Fitting a small helical binder to a UrcA family protein

How does a binder cover a surface that is both charged and greasy? The site on our target, a UrcA family protein from Pseudomonadaceae, is mostly helical and mixes many acidic side chains with leucines, alanines and a few basic groups. A partner must bury nonpolar surface without stranding charges. Every structure and outcome here is computed, not measured.

The target sequence: MKMYLVPVSLTVSMMAPGALAGAGAISGASGHPAVLQLQAHTLSLQQLLEQPLDQSALSRLEDLSYQLESDLLQLGSPAAPVADPLESLHRAVEHCDASEVKRCAGLYLAAARRWLSGLA

The starting binder, with three helices: SLSLPYRERLMRFRVEAHRLIKAGEIEEAIRLYEENIRDAEREDSEDARRLKADVEEAYRRFLAA

Modelled complex:
Amino acid sequence: MKMYLVPVSLTVSMMAPGALAGAGAISGASGHPAVLQLQAHTLSLQQLLEQPLDQSALSRLEDLSYQLESDLLQLGSPAAPVADPLESLHRAVEHCDASEVKRCAGLYLAAARRWLSGLA
Amino acid sequence: SLSLPYRERLMRFRVEAHRLIKAGEIEEAIRLYEENIRDAEREDSEDARRLKADVEEAYRRFLAA
């Protein structure tokens, strides 16, 4: 029985904050694995945008766009407000238009943060 | 833009096509593109026409790769 040390510290870092936010009225939605995945992938997106948007970064952004789409599919219609901004971001990445990517990513981040805060 | 059912349908198509391509299932990806185009052609609606156009654009990008 060794929950211990290594996995516990990683789990606490990822689960505890989300679990606390979901302890209340929307616990099923806030604690849903797809919500936690969306939060993690959105953080990865934000971090990636802090770097130059060269071809490597755009390729990673495209992979993140598919991961985020998969997260939204698991979340279903409640997450619909995030879907249009994500689609615009994905198209901008496919066109390799760095200024449009930054604009669309800002809109995505705003929509995602708004939606996530509504779960609390 | 697209109604919620068509938006979910487009997202499912994109995620599945990406999965197949990454797995090297190229023939299955082609079938998926063509099936979605045929299905949308059978539907007489603005949403279906928009969905078809999006799938066709994705298909063109895939074939050009």

Each trial mutates the binder and is compared with the baseline, the best design so far.

Trial 1. What is the expected outcome of L4→E and H18→R in helix 1, with A58→S in helix 3?

Prediction: Probably unchanged binding. R18 keeps the histidine's packing on target Y66 and adds a salt bridge to target D63. E4, however, only grazes target S77, where leucine lay against S77 and A80. Gain and loss may cancel. Position 58 makes no lasting contact, and the baseline stays.

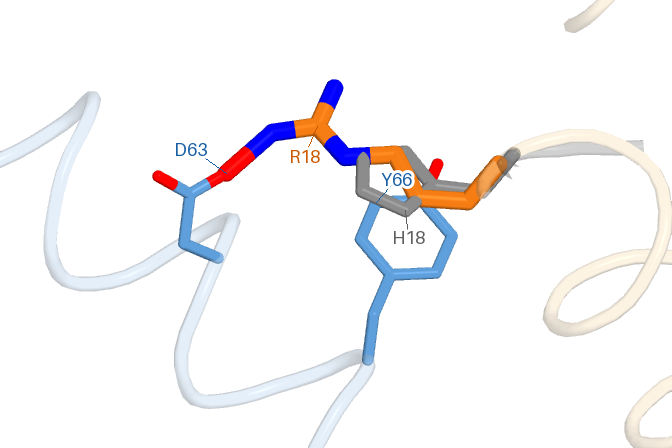
H18→R beside target D63 and Y66, with the old side chain gray, the new one orange and target residues blue. Here and below, any dashes link polar atoms that lie close in one sampled model; the discussion ignores those that don't recur across predictions.

Trial 2. Can you tell me whether R12→F, V15→L and, in helix 3, E57→Y improve affinity?

Prediction: No, affinity drops. In the baseline, R12 rests on target L73, V15 fits against target E69, S70 and L73, and E57 pairs with target R91. The variant has no reliable placement. Crowding or the lost charge pair could be responsible, but we cannot separate them.

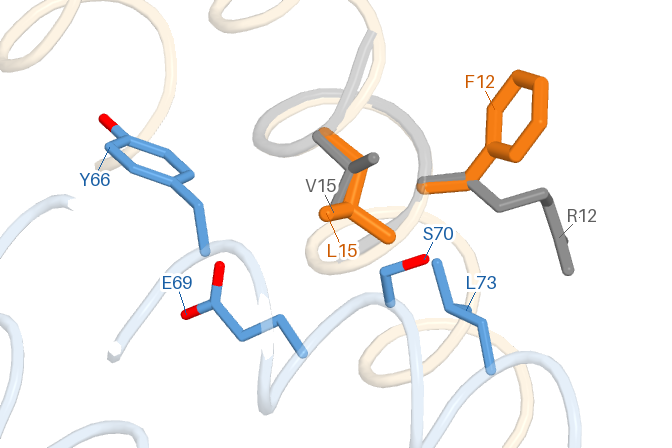
V15→L and R12→F laid onto the baseline's pose, near target Y66, E69, S70 and L73.

Trial 3. Is binding lower or higher after R7→P, R12→P and V15→T?

Prediction: Much lower. R7's salt bridge to target D84 is removed, and no convincing complex emerges. Proline lacks the amide hydrogen a helix needs, so two of them probably disrupt helix 1. Threonine also brings a hydroxyl to a spot that valine packed.

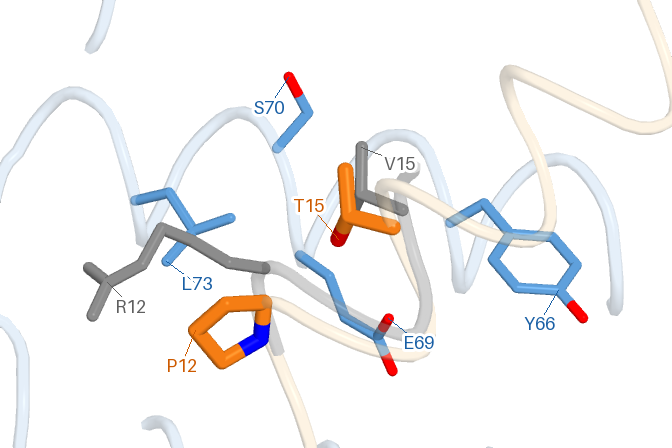
V15→T and R12→P, with target Y66, E69, S70 and L73.

Trial 4. With R7→G, E8→D and R12→H, would the binder hold on more firmly?

Prediction: No, less firmly. The arginines lay on target A83 and L73, while E8 only brushed the target. The binding mode becomes uncertain. All three replacements are shorter and less favorable in a helix, which may cost both reach and stability.

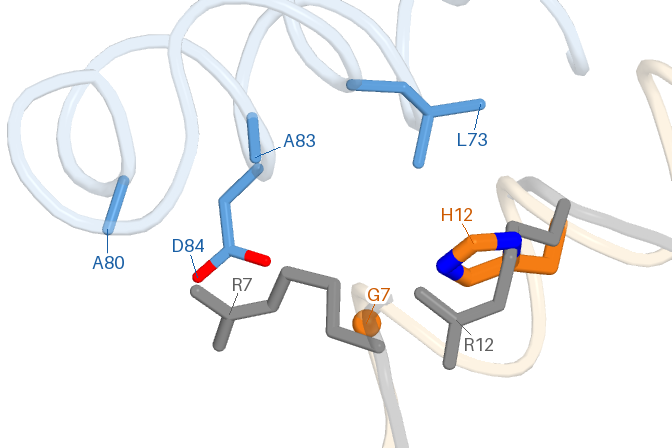
R7→G and R12→H laid onto the baseline's pose, near target L73, A80, A83 and D84.

Trial 5. What should we expect from M11→Q and H18→S?

Prediction: Probably greatly diminished binding. M11, midway along helix 1, nestles against target E69, L72 and L73. Glutamine offers those leucines a polar amide, and serine is probably too short to replace histidine on target Y66. Either could explain why the variant finds no dependable pose.

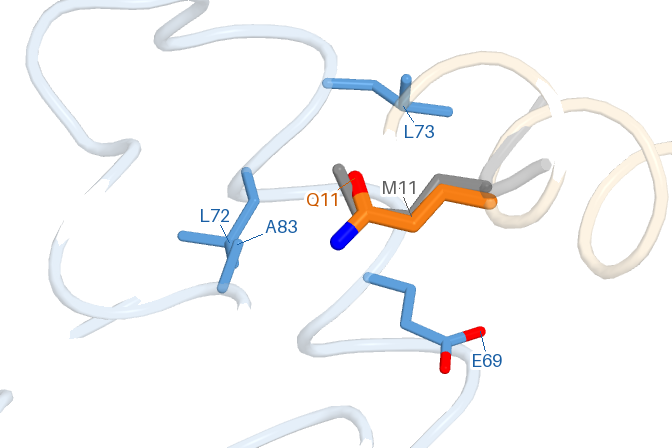
M11→Q among target E69, L72, L73 and A83.

Trial 6. Do L4→M and, in helix 3, D54→H improve affinity?

Prediction: No, affinity is steady. M4 keeps target A80 but leaves S77. D54 paired with target R91 while sitting near the like charge of target E87; H54 instead packs against R91 and hydrogen-bonds to it. Binder S1 gains a hydrogen bond to target D84. These look like even trades.

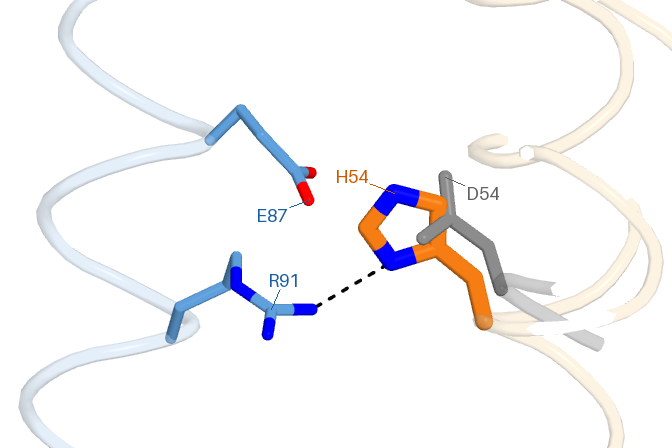
D54→H beside target E87 and R91.

Trial 7. Is binding lower or higher after R12→I, H18→S and R61→Y?

Prediction: Far lower. R61, in helix 3, packed on target E94 and hydrogen-bonded to its backbone, while R12 and H18 covered target L73 and Y66. No trustworthy pose remains. Both variants with H18→S fare badly, which casts suspicion on it without isolating it.

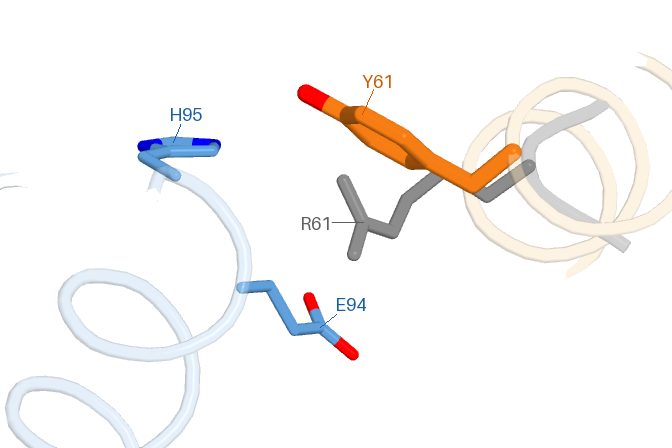
R61→Y near target E94 and H95.

Trial 8. Given L4→F, R7→M and A58→S, would the binder grip more firmly?

Prediction: Yes, far more firmly. F4 spreads over target G76, S77, A80 and A83, extending leucine's reach; such small residues leave room for a flat ring. M7 gives up the salt bridge to target D84 and packs on A83 and E87. Binder S1 now meets D84 and binder L10 meets target E87, though R14 loses its hydrogen bond to target H90. S58 stays off the interface.

Better nonpolar coverage plausibly explains the gain, but no mutation is tested alone. All three enter the new baseline.

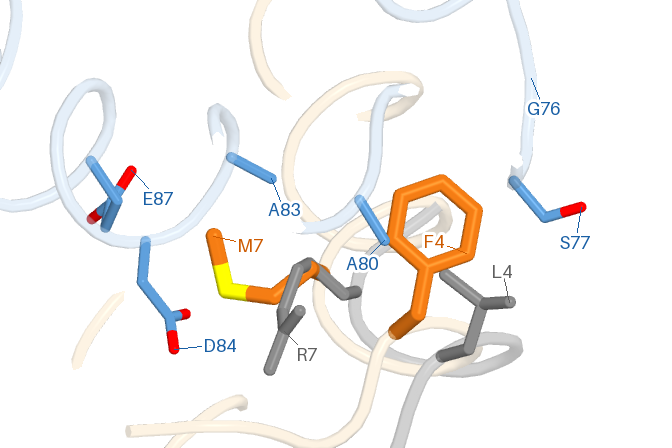
L4→F and R7→M against target G76, S77, A80, A83, D84 and E87.

Trial 9. What is the likely effect of F4→E and R19→N?

Prediction: Probably unchanged binding. E4 retains only target A80 from the ring's footprint, M7 picks up target D84, and position 19 has no steady contact before or after. The contacts do not explain so mild a result, which cautions us against crediting F4 alone for trial 8.

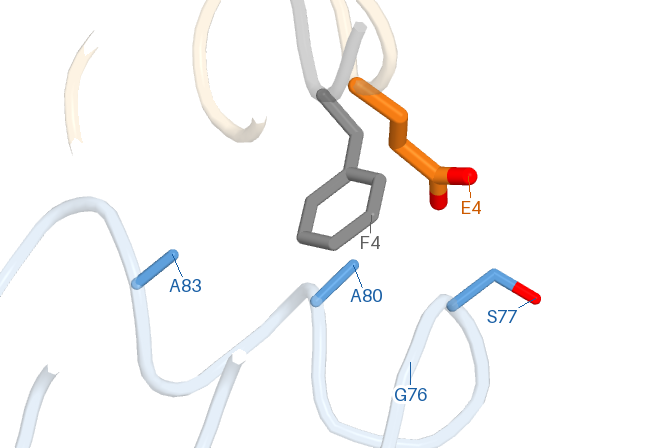
F4→E beside target G76, S77, A80 and A83.

Trial 10. Can you say whether L32→F in helix 2 and L51→V in helix 3 raise affinity?

Prediction: No, affinity drops. Neither position holds the target, before or after, and the only contact lost is S1's packing on target D84, which trial 9 also loses harmlessly. Perhaps the binder's own helices fit together less well.

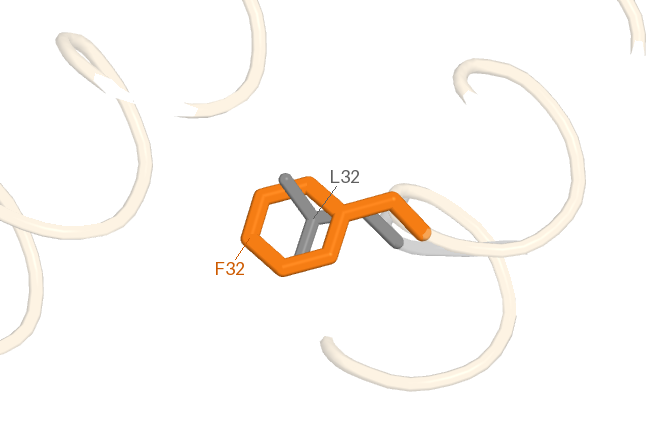
L32→F, with no target residue close enough to be drawn.

Trial 11. Does binding fall or rise after F4→E and, in helix 2, I26→L?

Prediction: It falls sharply. This time E4 leaves the target altogether, and S1 lets go of target D84. R14 loses its packing on target E69 but regains the hydrogen bond to H90. Position 26 is off the interface, yet F4→E is tolerated in trial 9, so an indirect effect of I26→L may contribute.

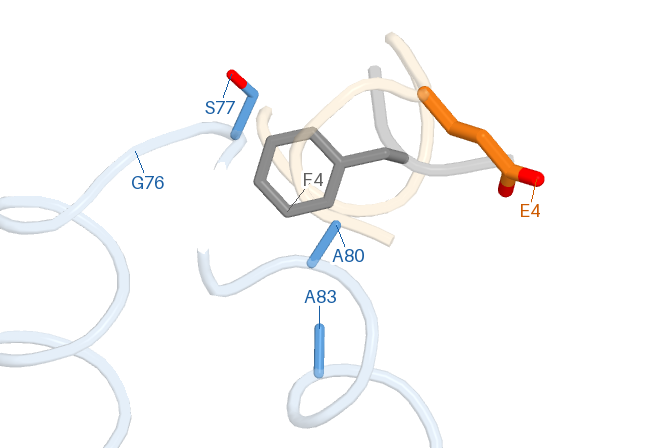
F4→E, with target G76, S77, A80 and A83.

Trial 12. Would R14→D and D54→N give a firmer hold?

Prediction: No, a weaker one. From helix 1, R14 forms salt bridges with target E69, E87 and E94. Aspartate pairs with target R91 but faces the like charges of E69 and E87. N54 loses its own bridge to R91 and just skims E87. Reversing a charge amid carboxylates is the likelier culprit.

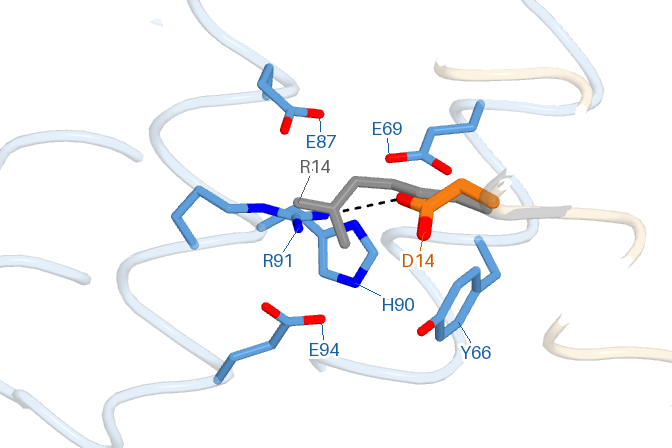
R14→D among target Y66, E69, E87, H90, R91 and E94.

Trial 13. What outcome do you expect from H18→R and R19→N?

Prediction: Probably unchanged binding. R18 again bridges to target D63 while resting on Y66, and N19 stays clear of the target. An exposed salt bridge competes with water, so it may add little.

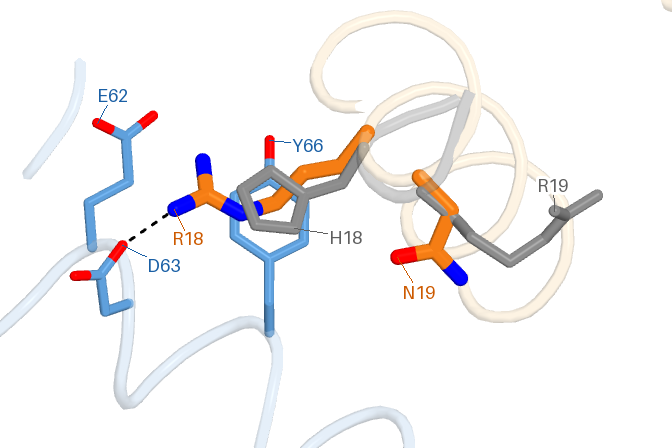
H18→R and R19→N near target E62, D63 and Y66.

Trial 14. Is affinity improved by F4→M and H18→N?

Prediction: No, it drops steeply. M4 touches only target A80, while the smaller N18 still meets target Y66, and binder K22 gains a salt bridge to target D63. Thinner coverage at both ends of helix 1 may matter, though the contacts hardly explain so large a loss.

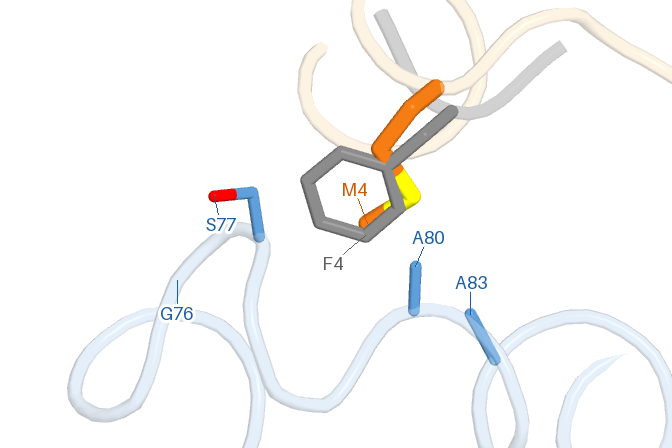
F4→M beside target G76, S77, A80 and A83.

Trial 15. Is binding lower or higher after F4→E, H18→R and E57→A?

Prediction: Lower. E4 keeps only target A80, R18 adds its bridge to target D63, and A57 loses glutamate's light touch on target H95. Binder R50 now sits near target R91, another positive charge. Since F4→E and H18→R each appear in neutral trials, removing the acid at 57 is a reasonable suspect.

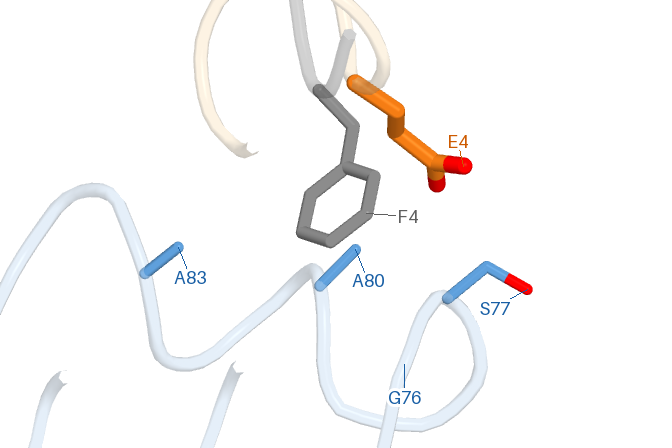
F4→E near target G76, S77, A80 and A83.

Trial 16. With H18→R and D54→A, would the binder hold more firmly?

Prediction: Yes, more firmly. R18 bridges to target D63 and stays on Y66. A54 surrenders the pairing with target R91 but ends the repulsion with E87, which it scarcely touches. M7 adds packing on target D84, while binder E57 comes near the like charge of target E94.

H18→R makes little difference in trial 13, so D54→A, or the combination, probably matters. Lost charge may not be the whole story, since trial 6 removes it without gain; alanine is also small and favors helices. Both mutations join the baseline.

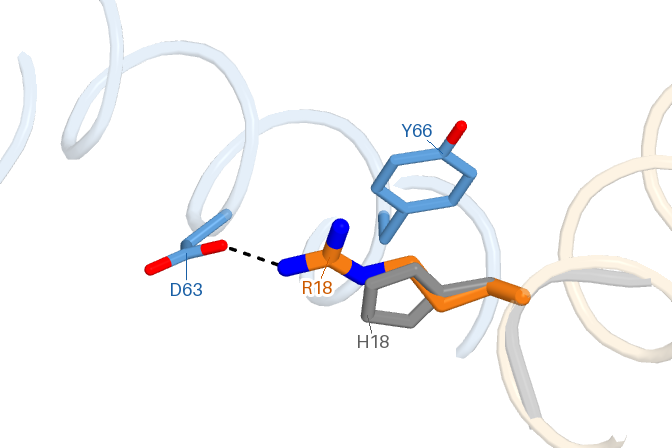
H18→R with target D63 and Y66.

Trial 17. What should follow from Y6→H in helix 1, E25→R in a loop and I30→R in helix 2?

Prediction: Probably unchanged binding. None of these positions engages the target, before or after. E57 is no longer close to target E94, without evident benefit, and the baseline stays.

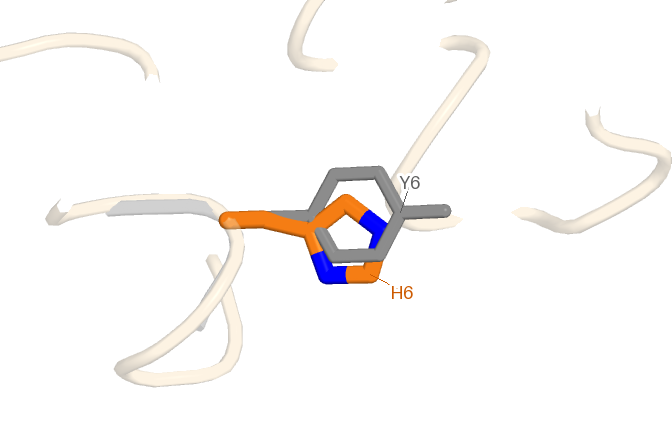
Y6→H, with no target residue near enough to be drawn.

The best design overall is that of trial 16, carrying L4→F, R7→M, H18→R, D54→A and A58→S. It is predicted to bind far better than the start, with a confidently modelled interface.

Its sequence: SLSFPYMERLMRFRVEARRLIKAGEIEEAIRLYEENIRDAEREDSEDARRLKAAVEESYRRFLAA

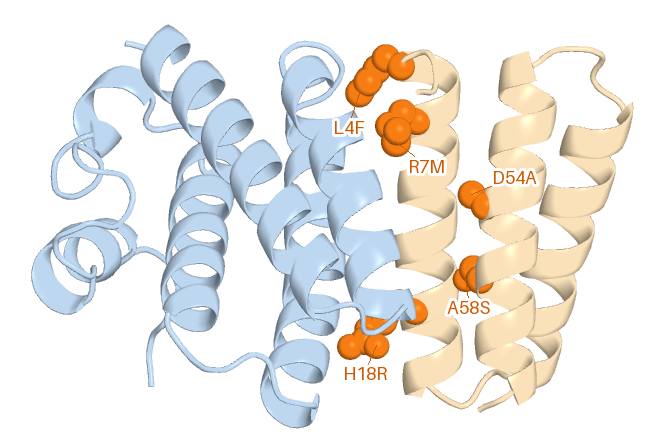
The whole final complex, with the target pale blue, the binder pale orange and side chains that differ from the start as orange spheres.

So what does this target want? The predictions favor an intact helix 1 carrying most of the interface. They favor a broad nonpolar side chain at binder position 4 over target G76, S77, A80 and A83, although the ring is not always needed. They favor methionine at 7 against target A83 and E87, methionine at 11 against L72 and L73, and a compact valine at 15 against E69 and S70.

Around these, the predictions favor arginine at 12 lying on target L73, arginine at 14 among E69, E87 and E94, and histidine or arginine at 18 on Y66, with arginine also reaching D63. In helix 3, they favor a small neutral residue at 54, glutamate at 57 for target R91 and H95, and arginine at 61 for target E62 and E94.

They disfavor proline or glycine within helix 1, a polar residue at 11, an acid at 14, short polar residues at 18, and casual changes to the binder's leucines 32 and 51. Because these mutations come in groups, each preference remains an inference.